Nanobody changes against an EthD domain-containing protein from Trametes

The starting design was a 122-residue nanobody (VHH) that sat with its CDR2 and CDR3 loops against a helical face of the target, an EthD domain-containing protein from Trametes. All structures here were modeled, and every effect on binding is a prediction drawn from them rather than a measurement.

Target sequence: MTSTVSPTSVARYRVSLLVTPKPGLSLEEFHRYWAEHHVPLFRSLPIVKKNLLKYEQFHVDDAATQTTLAAFTGNAPMPYGGVAIFEAETLEKILEIFKDEDYLRIAVPDEEKFVDRSGFQLLAGHYSTTFNIE

Starting nanobody sequence: QVQLVESGGGLVQAGGSLRLSCAASGLDFEDYKMGWFRQAPGKEREFVAAILSWLIAEYADSVKGRFTISRDNSKNTQYLQMNSLKPEDTAVYYCAAGRRTRLFSEEDVDYWGQGTQVTVSS

In silico complex, binder last:
């Protein structure tokens, strides 16, 4: 099998924010609110349009996670319901979003409706695409 | 009525640590942005630190990396852990609360504590 190798990957910065559903919400309710109600608010923010190259959501599938862990030599699943993935040219451009007046005024109150605010985990790092198939 | 009561101030040698506490009554920490300001003699009161949301805190550049703000909503109390203290940190430290989206300047503050003195000797 041959694959097409693209020249050098484009270096970009990513923050992955691992979050848990607000107590009392099902995983399905959490995912639906996040995708259908929160995203339009977040996308509307001027700082988001200015600073982000990409925004992605990873929606955890509990059943698939359990099945996958059973096939791997896996541990207990982590408690997170999803990952918010922010991509920009620099870490500073991502951090600016969370300190932005519009974000604090519009997005934070909405996050209180569906996210467990008592904890999160975060990974920050460089993102590059090493190759693509096709 | 709303009351913000600071404690934990005192005299400490440079390089030392202090932990300030601010206990609130008459308000719910979940409804307010909470933070700390300080005022050195003869100077304007200046921003030190604030919890802006469940995700992020903001710090003045002069304290970044040395101070850590936190809160315990079950006790309606916020804390300022101050490490690697310098004589320049000598000031009266004020607990502050506000409902604005940021707690960055005095005009953003709805309620002040009475202050607690921190003195850092060389």
């Amino acid at each position: 099998m041959t694959s097409t190798v693209s020249p050098t990957s484009v270096a970009r910065y990513r923050v992955s924010l691992l979050v848990t559903p607000k107590p009392g919400l099902s995983l399905e309710e959490f995912h639906r609110y996040w995708a259908e109600h929160h995203v339009p608010l977040f996308r509307s923010l001027p700082i988001v349009k200015k600073n982000l190259l990409k925004y992605e959501q990873f929606h955890v599938d509990d059943a698939a996670t359990q099945t996958t862990l059973a096939a791997f030599t896996g541990n207990a699943p982590m408690p997170y319901g999803g990952v918010a993935i922010f991509e920009a040219e620099t870490l500073e451009k991502i951090l600016e979003i969370f300190k932005d007046e519009d974000y604090l005024r519009i997005a934070v109150p909405d996050e209180e409706k569906f996210v467990d605010r008592s904890g999160f985990q975060l990974l920050a790092g460089h993102y590059s695409t090493t190759f693509n198939i096709e | 009525q709303v009351q913000l009561v600071e404690s934990g101030g005192g005299l400490v040698q440079a390089g030392g640590s202090l932990r300030l506490s601010c206990a609130a009554s008459g308000l719910d920490f979940e409804d307010y942005k909470m933070g700390w300001f300080r005022q050195a003699p003869g100077k304007e009161r200046e921003f030190v630190a604030a919890i802006l949301s469940w995700l992020i805190a903001e710090y003045a550049d002069s304290v970044k990396g040395r101070f850590t703000i936190s809160r315990d909503n079950s006790k309606n109390t916020q804390y300022l852990q101050m490490n690697s203290l310098k004589p320049e940190d000598t000031a009266v430290y004020y607990c502050a609360a506000g409902r604005r989206t940021r707690l960055f300047s005095e005009e953003d503050v709805d309620y002040w504590g009475q202050g607690t003195q921190v003195t850092v000797s060389s």

Residues are numbered sequentially along each chain, with no antibody numbering scheme. In CDR2, the binder's L52, S53 and I56 lay along the target's helices, while its W54 and L55 reached toward a neighboring loop and strand. In CDR3, the binder's T101 and R102 met the target around its E101. From CDR1, the binder's E30 formed a salt bridge with the target's R117.

Step 1. L52Y changed a CDR2 leucine that rested on the target's helical L104. The variant's predicted affinity was far lower than that of the current lead, at this point the starting design. The model could no longer place the binder reliably. A long, rigid tyrosine probably did not fit where leucine had met leucine.

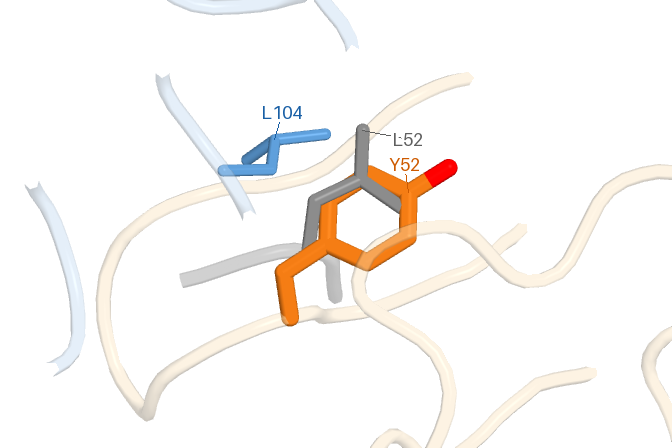
L52Y is laid onto the earlier design's pose beside the target's L104, with the old side chain gray, the new one orange and target residues blue. Dashes in these pictures mark polar contacts in a single prediction; only those that persist from model to model count as bonds in the text.

Step 2. W54L replaced the CDR2 tryptophan that hydrogen-bonded to the target's E111 and lay against its loop residues V115, R117 and F120. Afterward, the binder was predicted to hold the target much more loosely than the current lead did. No dependable binding position emerged. Leucine is hydrophobic too, but it lacks the broad ring and the NH donor, and both may have mattered.

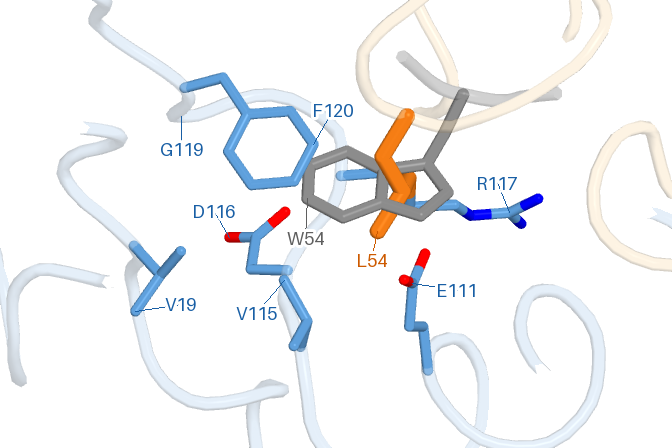
W54L is shown with target residues including E111, V115, R117 and F120.

Step 3. E58Q removed the charge from a CDR2 glutamate that only grazed the target's K99. It appeared to have essentially no effect on predicted binding, and the lead stayed as it was. Glutamine grazed the same lysine, while the binder's R102 lost its hydrogen bond to that lysine's backbone. The charge seemed to contribute little in this design.

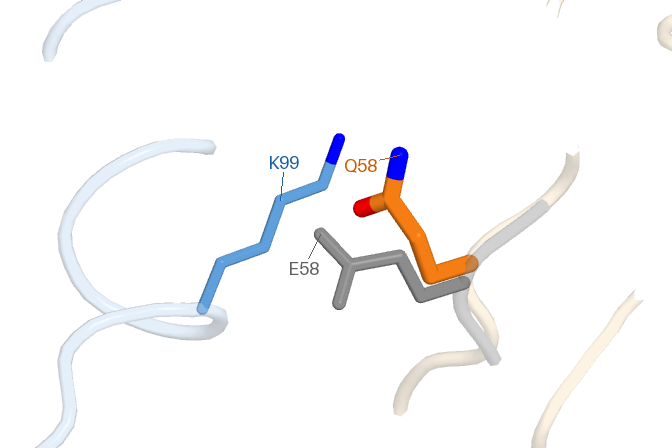
E58Q is shown beside the target's K99.

Step 4. L55A shortened the CDR2 leucine that nestled among the target's L17, F98 and F120. Computed affinity fell far below that of the current lead. The binder's placement became uncertain. Those target residues form a hydrophobic pocket between strand, helix and loop, which a lone methyl group would probably leave unfilled.

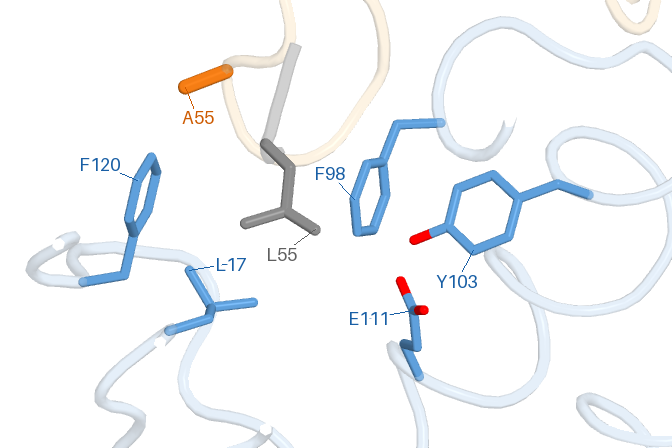
L55A is laid onto the earlier design's pose, with target residues including L17, F98 and F120.

Step 5. W54S/R102W changed both loops. The binder's W54 had engaged the target's E111, V115, R117 and F120, and its R102 had touched the target's E101 and hydrogen-bonded to the backbone of K99. The modeled hold on the target was much weaker than the current lead's, with no trustworthy arrangement of the complex. Losing the CDR2 ring was a plausible cause, but this pair alone could not separate the two changes.

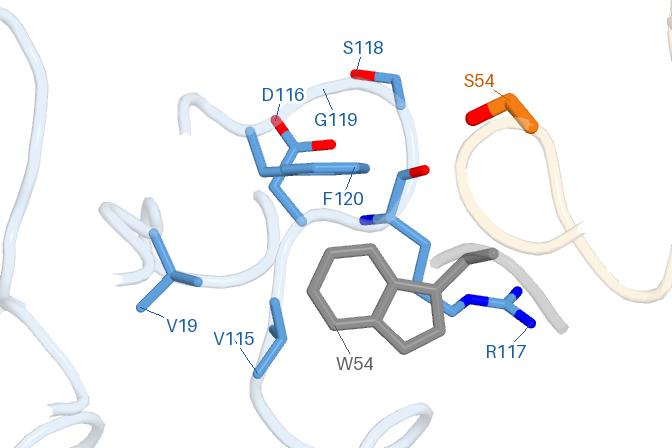
W54S is laid onto the earlier design's pose, with target residues including V115, R117 and F120.

Step 6. S53R put a long, charged side chain in place of the CDR2 serine that sat against the target's V108. It appeared to impair predicted binding severely relative to the current lead. The model found no convincing way to dock the variant. Serine's close approach to the helix may have left too little room for arginine, whose charge would also suit a valine surface poorly.

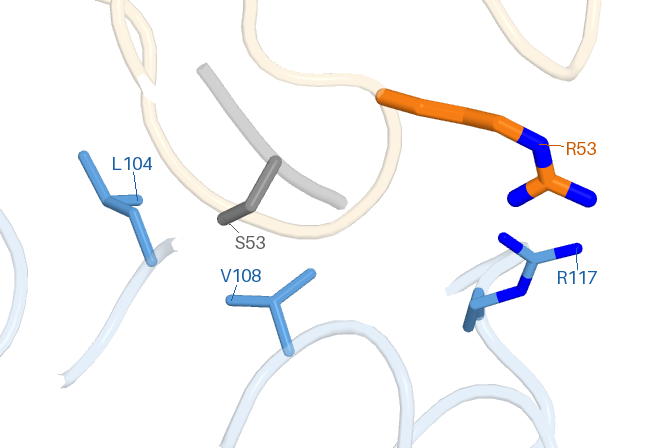
S53R is laid onto the earlier design's pose near the target's L104, V108 and R117.

Step 7. L55Y offered an aromatic side chain to the target's L17, F98 and F120, where the binder's leucine had sat. The variant's expected affinity was far lower than the current lead's. Its position on the target could not be established. Tyrosine's flat shape or its hydroxyl may have been a poor match for this oily pocket.

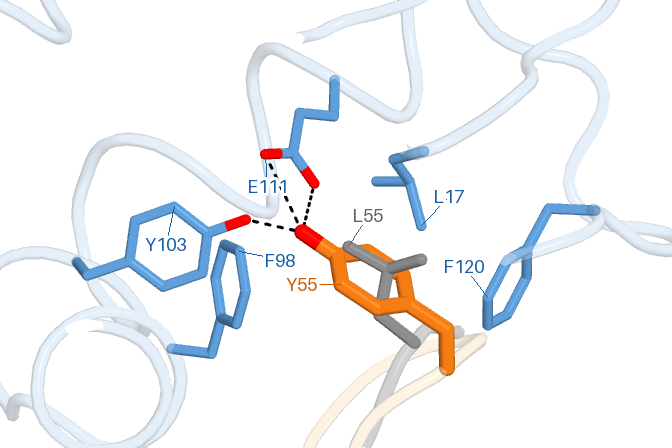
L55Y is shown with target residues including L17, F98, Y103 and F120.

Step 8. R99T/T101V altered CDR3, where the binder's R99 had no lasting target contact and its T101 touched the target's E101 and L104. The binder was then predicted to hold on more tightly than the current lead, and this variant took its place. Valine kept threonine's contacts and also reached the target's R105, while the binder's T99 stayed out of steady contact. Exchanging a hydroxyl for a methyl plausibly suited the target's leucine and the nonpolar stems of its charged neighbors, though neither change was tested alone.

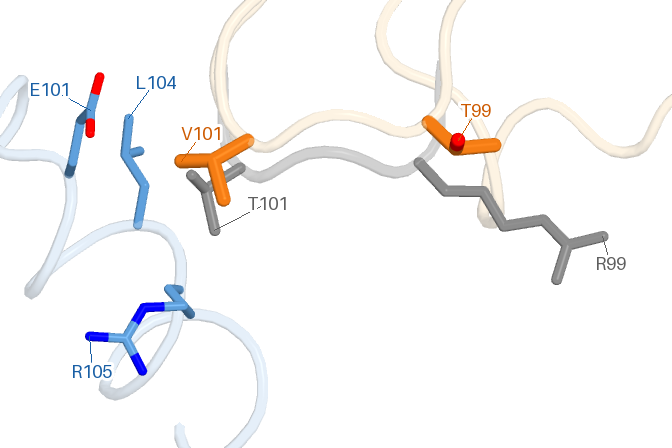
R99T/T101V is shown with the target's E101, L104 and R105.

Step 9. W54V, made on the new lead, put a small branched residue where the binder's tryptophan met the target's E111, V115, R117 and F120. The change appeared to damage modeled binding badly. No reliable complex was obtained. Like leucine, valine could neither span the loop surface nor donate a side-chain hydrogen bond, suggesting that hydrophobicity alone was insufficient.

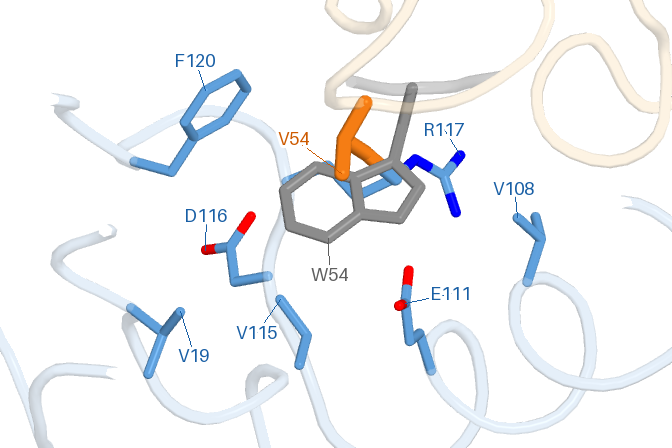
W54V is shown with target residues including E111, V115, R117 and F120.

Step 10. W54S, this time by itself, replaced the same tryptophan between the target's E111 and its V115, R117 and F120. Predicted affinity was far below the current lead's, and the binder's location was unresolved. Serine can donate a hydrogen bond but is probably too short to make tryptophan's, and it offers little packing surface. This change could thus have accounted for step 5, leaving the effect of R102W unknown.

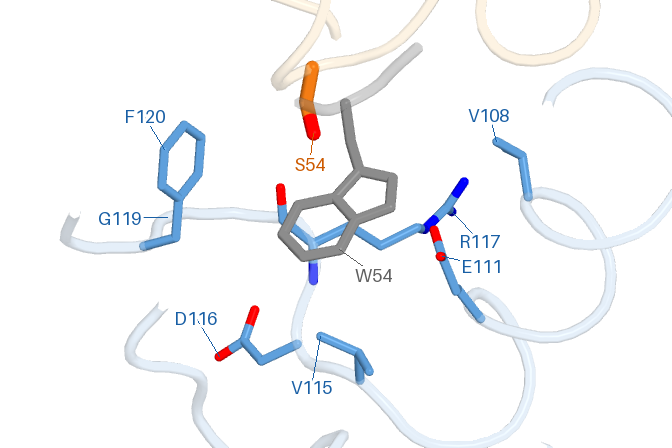
W54S is laid onto the earlier design's pose, with target residues including E111, V115, R117 and F120.

Step 11. L55Y was tried again, now alongside R99T/T101V, with the binder's leucine still seated among the target's L17, F98 and F120. The computed hold was much looser than the current lead's. Once more the model settled on no credible placement. The revised CDR3 apparently could not make up for a mismatch in the pocket.

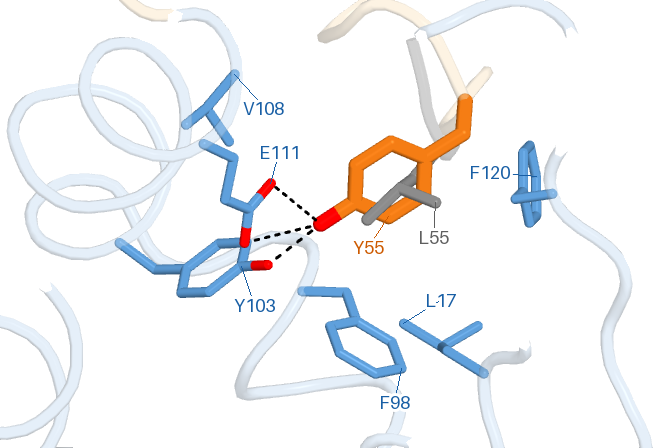
L55Y is shown with target residues including L17, F98, Y103 and F120.

Step 12. F104V trimmed a CDR3 phenylalanine that had no consistent contact with the target. It appeared to improve predicted binding, and the variant became the current lead. Valine made no consistent contact either, and the salt bridge between the binder's E30 and the target's R117 disappeared. The contacts did not explain the gain, although an effect on the shape of CDR3 was possible.

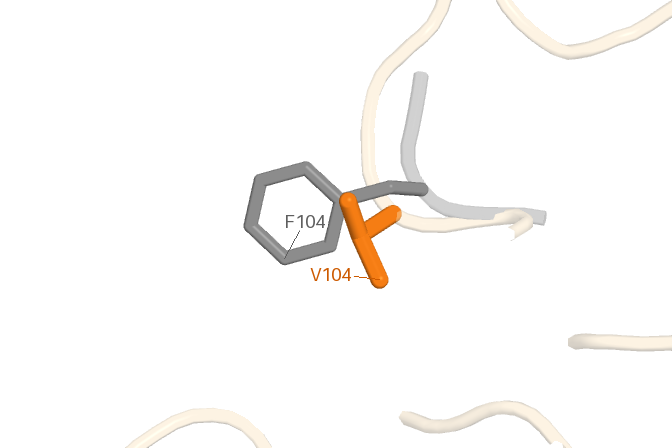
F104V is shown with no target residue close enough to be drawn.

Step 13. L55W/V101L enlarged the binder's L55, which touched the target's L17, F98 and F120, and its V101, which touched the target's E101, L104 and R105. The variant's predicted affinity was lower than the current lead's. Both positions kept their partners, and tryptophan also reached the target's L122 and hydrogen-bonded to its Y103. However, the binder's E58 lost the packing and salt bridge it had by then formed with the target's K99. The pocket could evidently admit a large ring, but added bulk at either position may have shifted the fit.

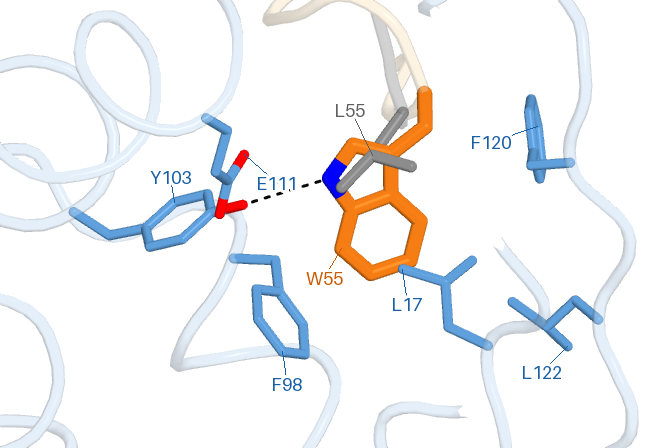
L55W is shown with target residues including L17, F98, Y103, F120 and L122.

Step 14. R102I replaced a CDR3 arginine that, in the current lead, touched only the target's L104. The binder was expected to hold on about as tightly as before, so the change was not kept. Isoleucine lay against the target's E101 as well as L104. This suggested that a nonpolar side chain could serve here as well as a charged one.

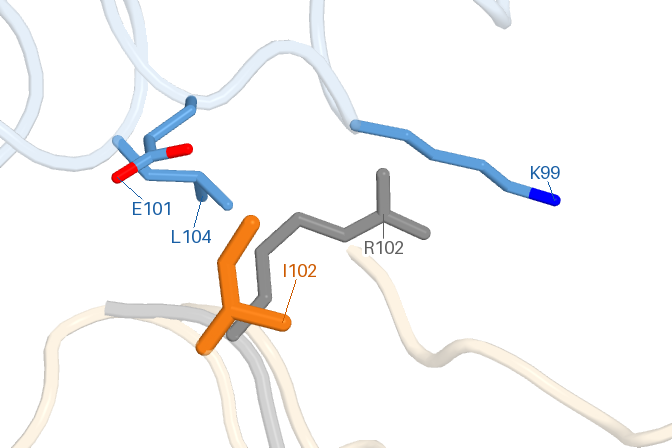
R102I is shown with the target's K99, E101 and L104.

Step 15. I56M/R102K made conservative changes at the binder's I56, which rested on the target's F98 and K99, and its R102, which touched the target's L104. Together they appeared to leave computed binding about the same, and the lead was retained. Methionine kept isoleucine's partners. Lysine touched the target's K99, E101 and L104 and hydrogen-bonded to the K99 backbone, while the binder's W54 gained packing against the target's E111. Both positions seemed tolerant, although opposing effects could have canceled.

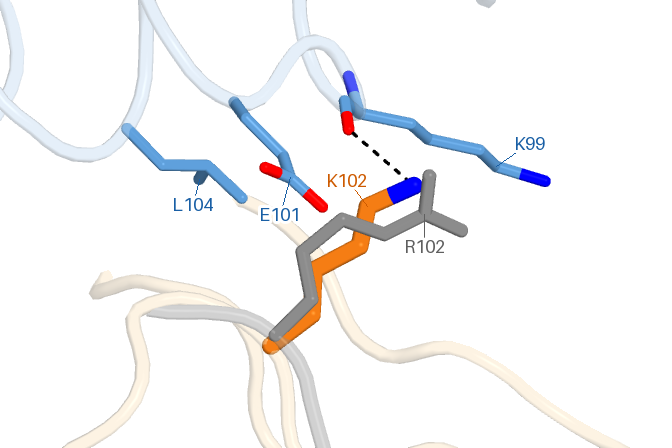
R102K is shown with the target's K99, E101 and L104.

Step 16. S53H placed a ring where the binder's serine met the target's V108. Modeled affinity was far lower than that of the current lead. The prediction gave no clear docking position. Histidine is shorter than arginine and mostly uncharged, so crowding against the helix was the likeliest explanation common to both.

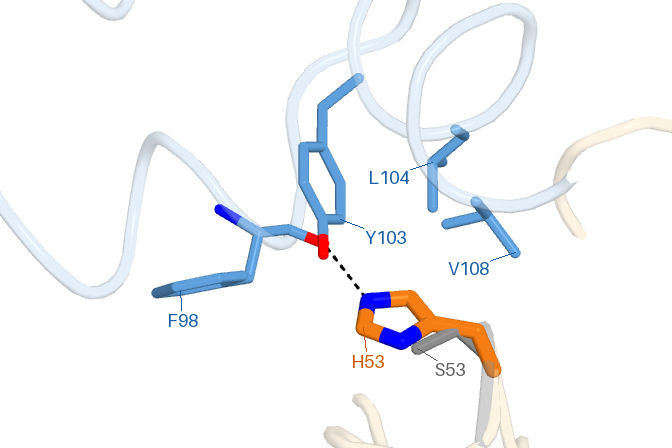
S53H is shown with the target's F98, Y103, L104 and V108.

Step 17. R100V replaced a CDR3 arginine that made no persistent contact with the target. The binder was predicted to grip more tightly than the current lead, and the change was kept. Valine also lacked a persistent contact, and the binder's E58 lost its packing and salt bridge with the target's K99. The contacts again offered no explanation; a branched residue may have steadied the loop.

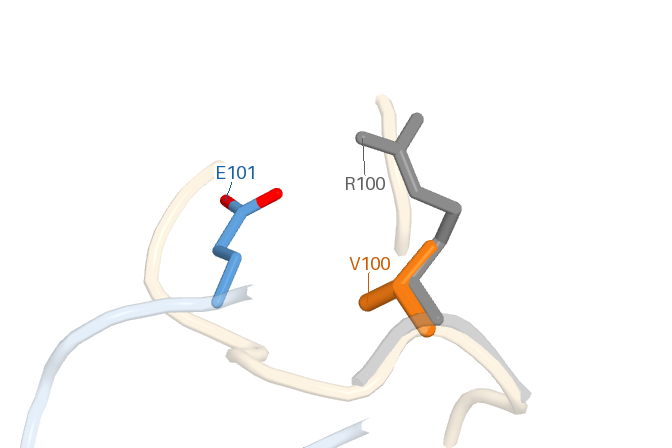
R100V is shown near the target's E101.

The best design overall carried R99T/R100V/T101V/F104V, all in CDR3. Its predicted binding was far better than that of the starting design, though the modeled interface was only moderately confident.

Final nanobody sequence: QVQLVESGGGLVQAGGSLRLSCAASGLDFEDYKMGWFRQAPGKEREFVAAILSWLIAEYADSVKGRFTISRDNSKNTQYLQMNSLKPEDTAVYYCAAGTVVRLVSEEDVDYWGQGTQVTVSS

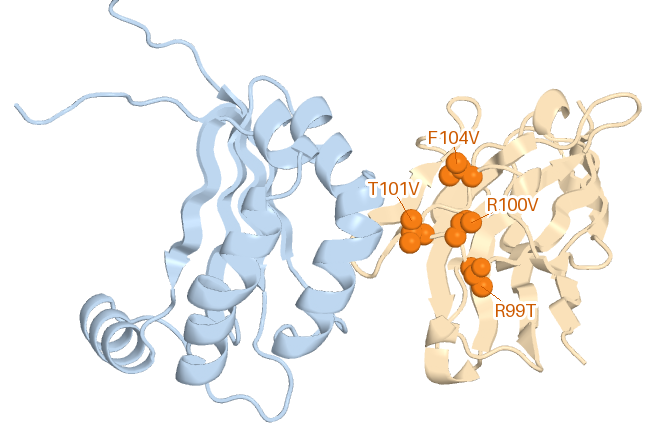
The whole final complex is shown with the target pale blue, the binder pale orange and the side chains that differ from the start as orange spheres.

For this target, the predictions favored an intact CDR2 core. The binder's position 54 needed tryptophan, which covered the target's V115, R117 and F120 and hydrogen-bonded to its E111. Position 55 did best with leucine in the target's L17, F98 and F120 pocket. On the helical face, the preferred residues were leucine at binder position 52 against the target's K99 and L104, a small serine at 53 against V108, and isoleucine or perhaps methionine at 56 against F98 and K99.

In CDR3, the models favored valine at 101 against the target's E101, L104 and R105, introduced together with threonine at 99. They also favored valines in place of the bulkier residues at 100 and 104, neither in steady contact with the target. Binder position 102 accepted arginine, isoleucine and, in a paired change, lysine. The salt bridges from the binder's E30 and E58 seemed dispensable. The predictions argued against shrinking W54 or L55, placing tyrosine at 52 or 55, enlarging S53, or pairing L55W with V101L, whose extra contacts came with weaker modeled binding.